The surface covered by this nanobody consisted of a short stretch of helix and a nearby loop, rich in proline, methionine and valine, that ran into a strand. It belonged to a DUF4286 domain-containing protein from Actinomycetes. All structures and changes in binding described here were predicted by computation, and none was measured at the bench.

Target sequence: MTRKALLLVHSNAVDGQDDDFNSWYDQVHIPQLLERVPGVVRASRYEASPDRRPLPERYLAVYEIEADDPAAVVKAINKAAAGGELDMSPAMDVSRPPVMALYEPLGGR

Starting nanobody: EVQLVESGGGLVQAGGSLRLSCVASGINLADYPMAWYRQPPGNERDWVATIFANLVAYADSVKGRFTVSRDNAKNTLYLQMNSLEPEDTATYYCWDHEHQIWGQGTLVTVSS

Residues are numbered sequentially along each chain, without an antibody scheme. At the target's helix, binder Asp31 met Asn78 and Lys79, and binder Ala53 lay against Ala81. The binder's Thr50, Phe52 and Leu55 surrounded Val94 in the target's loop, its Trp47 and Ala57 touched target Ser95, and its Pro33 and His97 rested on target Pro97.

The first mutant combined Ala30→Arg, Pro33→Asp and Phe52→Ile in the binder and was predicted to be strongly deleterious. Pro33 had touched target Pro97, and Phe52 had covered target Val94 and Pro98, whereas Ala30 was peripheral. The mutant could not be placed reliably. Adding a charge and removing a ring beside this nonpolar patch may both have been costly.

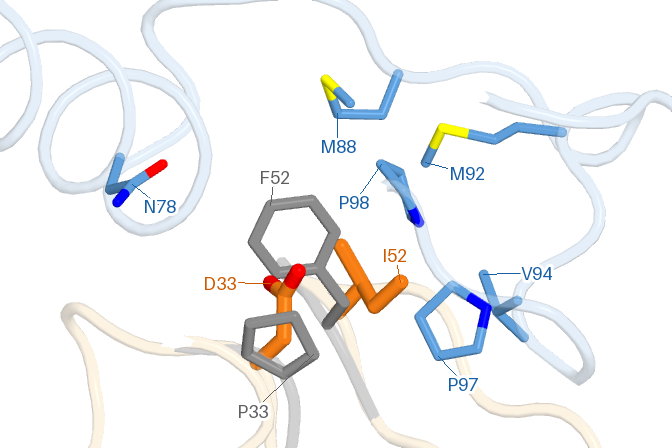
Phe52→Ile and Pro33→Asp near target Val94, Pro97 and Pro98, with old side chains gray, new ones orange and target residues blue. Here and below, any dashes link polar atoms that lie close in one sampled model; the text follows the consensus of the predictions, so the two can differ.

Asp31→Glu in CDR1 was expected to help. Like aspartate, glutamate made a backbone hydrogen bond to target Asn78 and lay against Lys79, but it also packed against Asn78. The extra methylene probably brought more surface to the helix without altering the charge. This mutant became the running best.

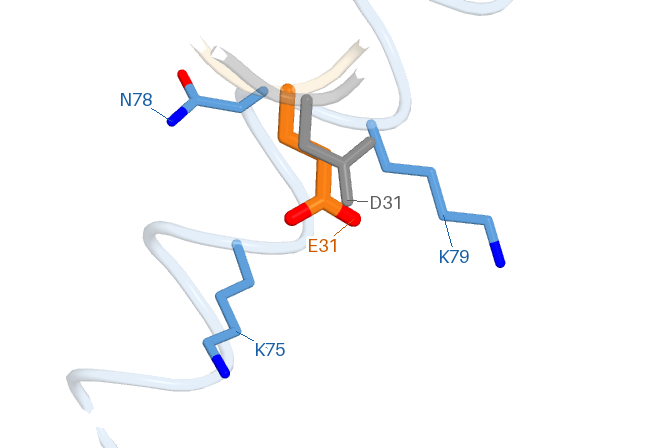
Asp31→Glu beside target Lys75, Asn78 and Lys79.

With Glu31→Ser, Ala53→Ser and Leu55→Tyr, the modelled interface deteriorated sharply. Glu31 and Ala53 had contacted the target's helix, while Leu55 had fitted among target Met88, Ser89, Pro90 and Val94. Tyrosine may have been too bulky for that site, but no dependable complex emerged and the serines could have shared the blame.

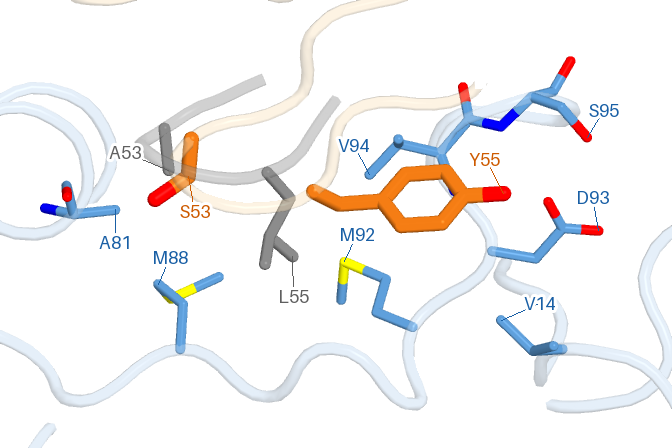
Leu55→Tyr and Ala53→Ser, overlaid on the earlier design's pose, near target Ala81, Met88 and Val94.

Val56→Tyr in CDR2 was expected to hurt. Both the small branched side chain and the aromatic one only grazed target Val94, so the contacts did not explain the loss.

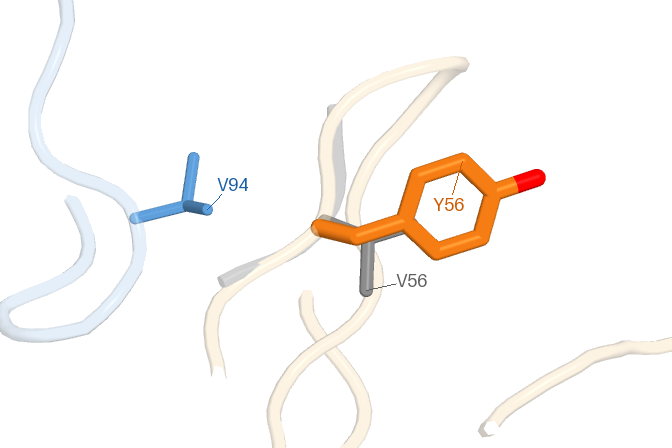
Val56→Tyr beside target Val94.

Thr50→Val was predicted to be highly deleterious. This CDR2 replacement exchanged a hydroxyl for a methyl and kept the contact with target Val94. Elsewhere, however, binder Phe52 lost the contact with target Met92 that it had in the running best, and binder Ala57 left Val94. The hydroxyl may have helped to seat CDR2 against the loop.

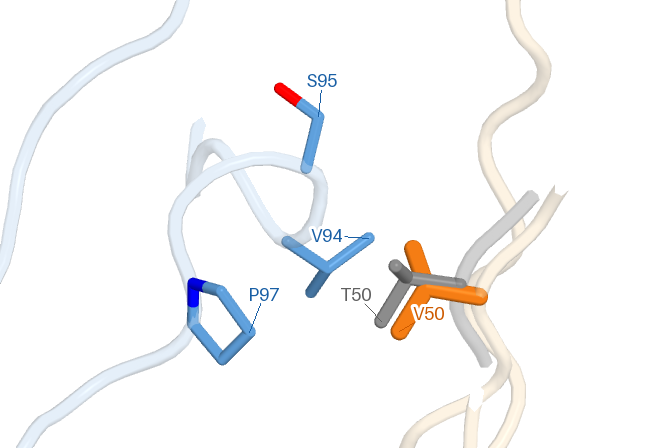
Thr50→Val near target Val94, Ser95 and Pro97.

For Pro33→Thr in CDR1, the prediction was neutral. Threonine took over the contact with target Pro97, although binder Leu55 parted from target Pro90. The proline ring thus seemed dispensable, but the replacement was not carried forward.

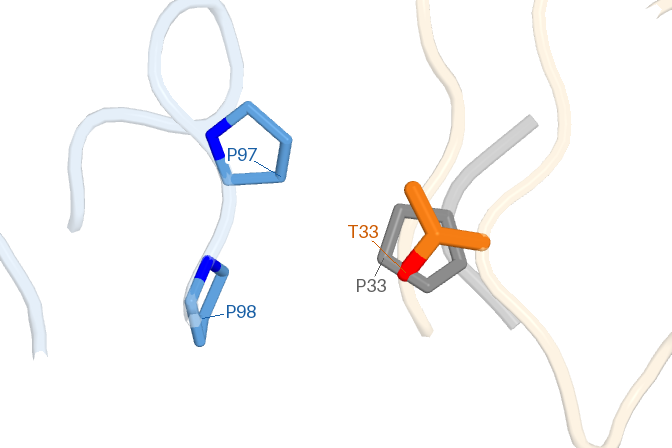
Pro33→Thr beside target Pro97 and Pro98.

Asn54→Leu left the modelled interface about as good as before. Asparagine had only brushed target Met88, whereas leucine settled against Ala82 in the target's helix. An added nonpolar contact was not enough to bring a gain, and Asn54 stayed.

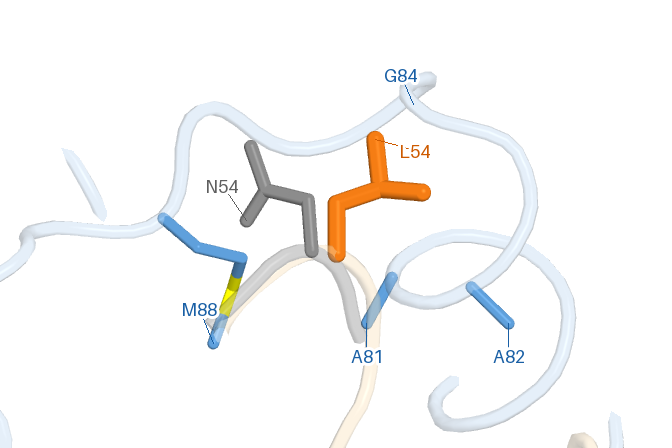
Asn54→Leu near target Ala81, Ala82 and Met88.

When Asn54→Leu was joined by Phe52→Arg and Leu55→Asn, the mutant was expected to hurt binding greatly. It had no reliable placement. Phe52 had covered target Met92, Val94 and Pro98, and Leu55 the adjoining part of the loop. Since Leu54 alone was tolerated, the likely cause was the arrival of charged and polar groups on that hydrophobic surface.

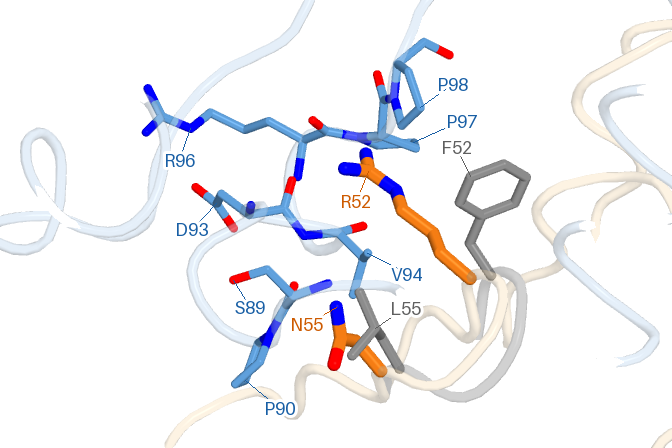
Phe52→Arg and Leu55→Asn, overlaid on the earlier design's pose, near target Ser89, Val94 and Pro98.

Tyr32→Val, Pro33→Glu and Ala57→Glu together were predicted to be severely deleterious. Tyr32 had scarcely reached target Lys75, but Pro33 had lain on target Pro97, and Ala57 on target Val94 and Ser95. Glutamates at these close contacts might have had to shed water without finding a countercharge, although the complex was too uncertain to show this.

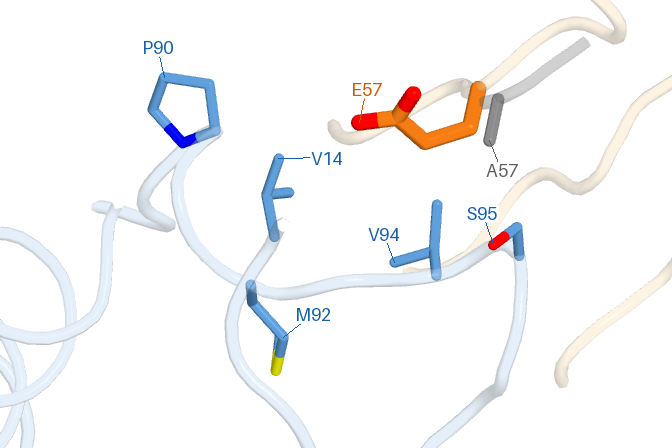
Ala57→Glu near target Met92, Val94 and Ser95.

With Pro33→Tyr, Val56→Thr and Glu98→Asp, the modelled interface improved. Where proline had touched only target Pro97, Tyr33 spread across Met92, Val94, Pro97 and Pro98, a nonpolar patch well suited to an aromatic ring. Binder Phe52 left that patch for target Ala81. New hydrogen bonds also ran from binder Thr50 to the backbone of target Val94, and from binder His97 to that of target Pro98.

Thr56 remained at the fringe of target Val94, and binder residue 98 had no persistent contact before or after. Tyr33 was therefore the most plausible source of the gain, though it was not tested alone. All three replacements joined Glu31 in the running best.

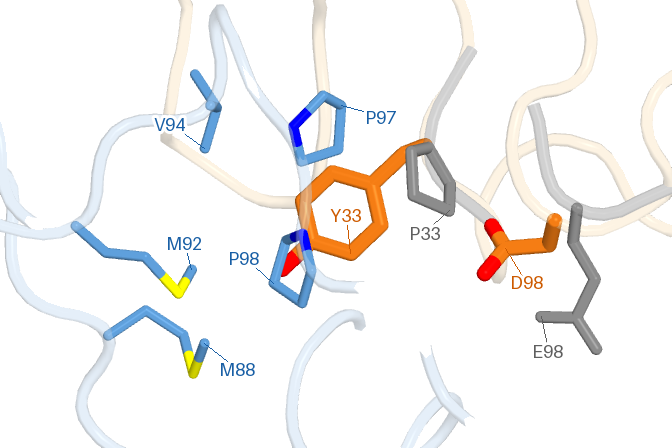
Pro33→Tyr and Glu98→Asp, shown with target Met92, Val94, Pro97 and Pro98.

The combination of Tyr33→Ile, Leu55→Asn and His97→Trp was expected to hurt. Ile33 kept target Pro97 and Pro98 and reached Met100, but gave up Met92 and Val94. Asn55 hydrogen-bonded to the backbone of target Ser89 while losing Met88 and Pro90. Trp97 preserved the histidine's contacts, but binder Thr50 lost its hydrogen bond. The new interactions apparently did not repay the loss of packing on the loop.

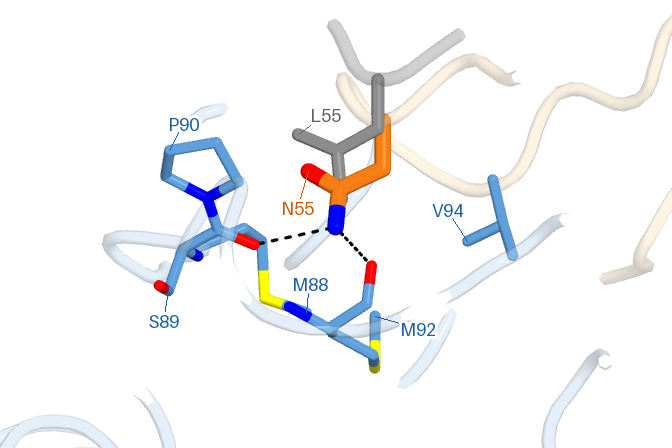
Leu55→Asn among target Met88, Ser89, Pro90 and Val94.

After Tyr32→Ile, Thr56→Pro and His97→Leu, the modelled interface deteriorated greatly. Positions 32 and 56 stayed marginal, but Leu97 in CDR3, with no polar side-chain group, lost the hydrogen bond to target Pro98 and hardly reached Pro97. Binder Tyr33 also withdrew from target Met92 and Val94, and the Thr50 hydrogen bond disappeared. Binder Phe52 moved back onto the loop, evidently without compensating. Any of the replacements could have contributed.

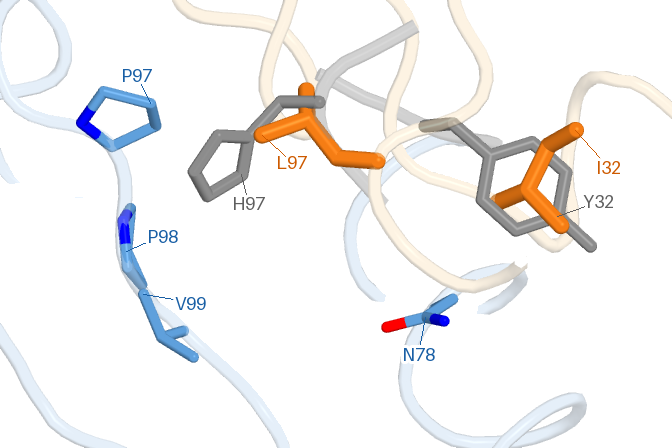
His97→Leu and Tyr32→Ile, shown with target Asn78, Pro97 and Pro98.

Tyr33→Phe was predicted to be neutral. Phenylalanine covered the same target residues, Met92, Val94, Pro97 and Pro98, suggesting that the ring mattered more than its hydroxyl. Binder Thr50 lost its hydrogen bond at no evident cost. The running best kept tyrosine.

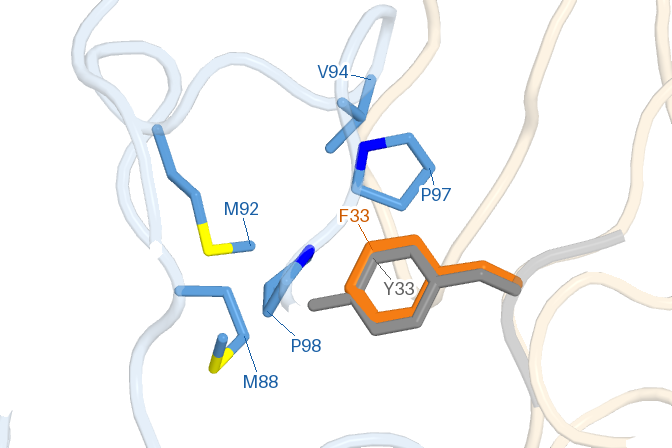
Tyr33→Phe against target Met92, Val94, Pro97 and Pro98.

Thr50→Val, now made in the presence of Tyr33, was expected to hurt. Valine still packed against target Val94 but could not hydrogen-bond to its backbone. That bond was unlikely to be the whole explanation, since the Phe33 mutant had managed without it and valine had been unfavorable before it formed. Threonine may also have supported the local shape of CDR2.

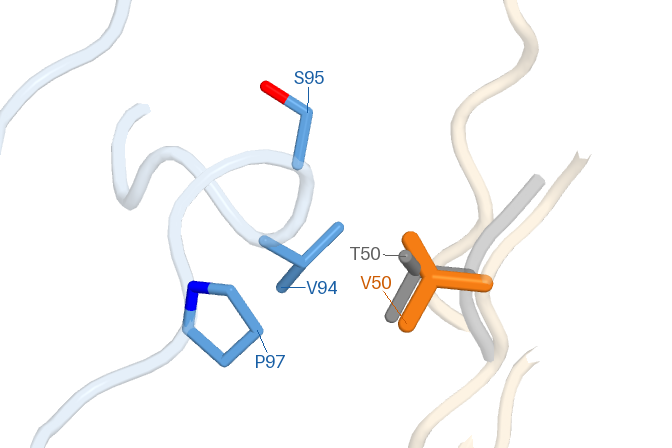
Thr50→Val beside target Val94 and Ser95.

For Ala30→Val, Phe52→Glu and Asn54→Asp, the prediction was strongly deleterious. Ala30 and Asn54 had made only glancing contacts, while Phe52 had rested on target Ala81. No trustworthy arrangement was found for the mutant, perhaps because the new carboxylates were poorly matched to the nonpolar surface around target Ala81 and Met88.

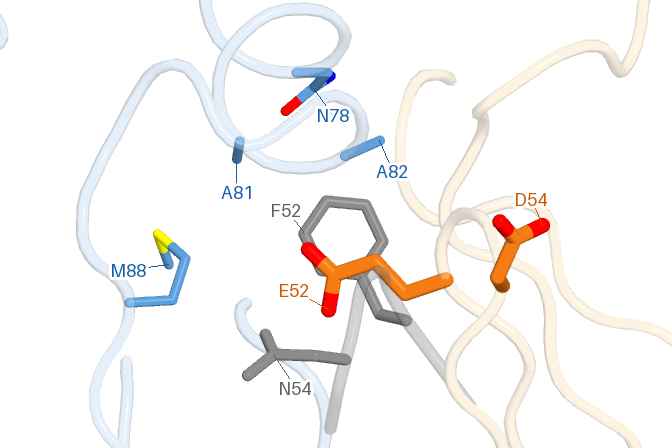
Phe52→Glu and Asn54→Asp near target Ala81, Ala82 and Met88.

The single replacement Tyr32→Arg was expected to hurt badly. Tyrosine had merely skimmed target Asn78, arginine made no lasting contact, and binder Phe52 and Ala53 gained contact with target Ala82. These small changes did not account for so large an effect. Tyr32 may have braced CDR1, or a positive charge may have been unwelcome near the lysines of the target's helix.

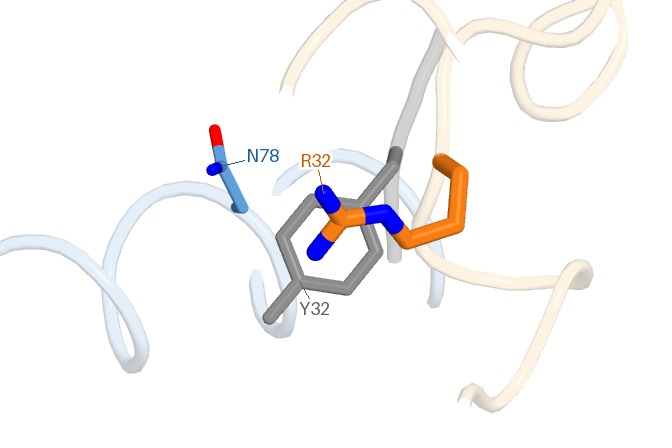
Tyr32→Arg near target Asn78.

With Tyr32→Phe, Tyr33→Gly and Asn54→Ala, the modelled interface deteriorated steeply. Positions 32 and 54 remained peripheral, but glycine gave up all the packing of Tyr33. Binder Phe52 left target Ala81 to cover Met92, Val94 and Pro98, while binder Glu31 and Ala57 lost target Lys79 and Ser95, respectively. Removal of the ring at position 33 was the likeliest cause.

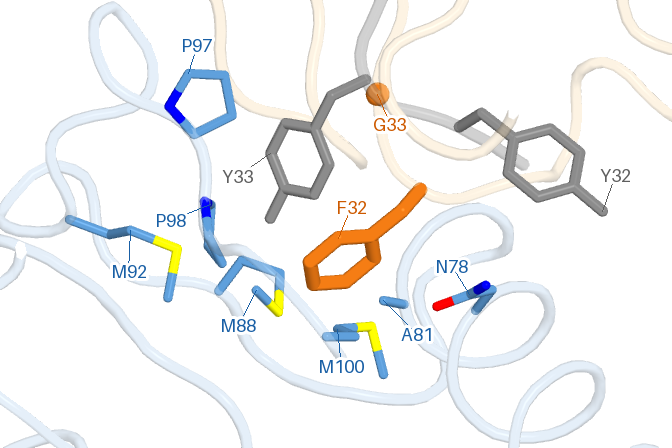
Tyr33→Gly and Tyr32→Phe, shown with target Asn78, Met92, Pro97 and Pro98.

A mutant carrying Tyr33→Phe, Asn54→Gly and His97→Asn was predicted to be deleterious. Phe33 retained the tyrosine's contacts, and Gly54 lost a faint touch on target Met88. Asn97 stayed against target Pro97 but made no hydrogen bond to the backbone of Pro98. Because Phe33 alone was neutral, the shorter side chain at 97 or the added flexibility at 54 was probably responsible.

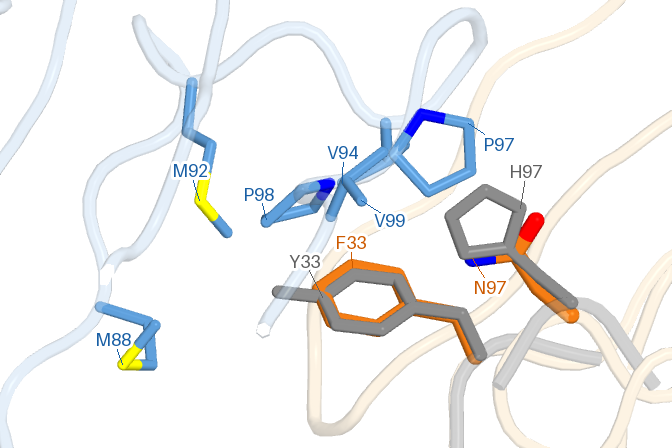
Tyr33→Phe and His97→Asn near target Val94, Pro97, Pro98 and Val99.

The best design overall carried Asp31→Glu, Pro33→Tyr, Val56→Thr and Glu98→Asp. Its interface was modelled with confidence and was predicted to be far better than that of the starting nanobody.

Final nanobody: EVQLVESGGGLVQAGGSLRLSCVASGINLAEYYMAWYRQPPGNERDWVATIFANLTAYADSVKGRFTVSRDNAKNTLYLQMNSLEPEDTATYYCWDHDHQIWGQGTLVTVSS

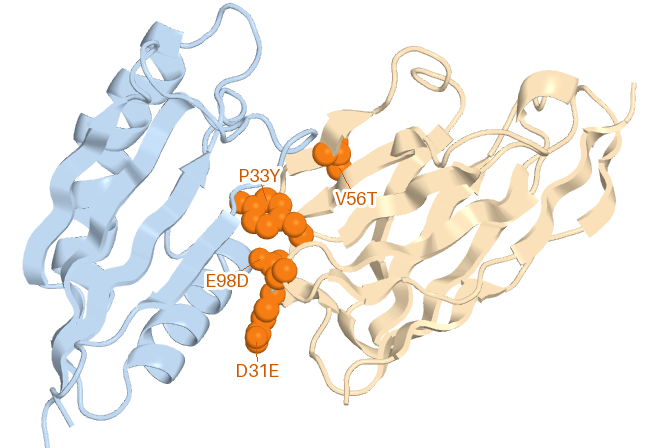
The whole final complex, with the target pale blue, the binder pale orange and side chains that differ from the start as orange spheres.

Taken together, the predictions favored a binder that covered the target's loop from Met88 to Pro98 with nonpolar side chains and offered hydrogen bonds to its backbone. In the binder, this meant an aromatic ring, Tyr or Phe, at position 33, leucine at 55, threonine rather than valine at 50, and a donor such as histidine at 97 that could reach the backbone of target Pro98. Binder Trp47 and the small Ala57 flanked target Ser95, while Glu31 and the hydrophobic Phe52 engaged the target's helix. Tyr32 was worth keeping despite its slight contact.

The predictions disfavored arginine at binder position 32. They also went against mutants with charges at 33, 52 or 57, glycine at 33, or asparagine or tyrosine at 55, although those replacements were seen only in combination with others.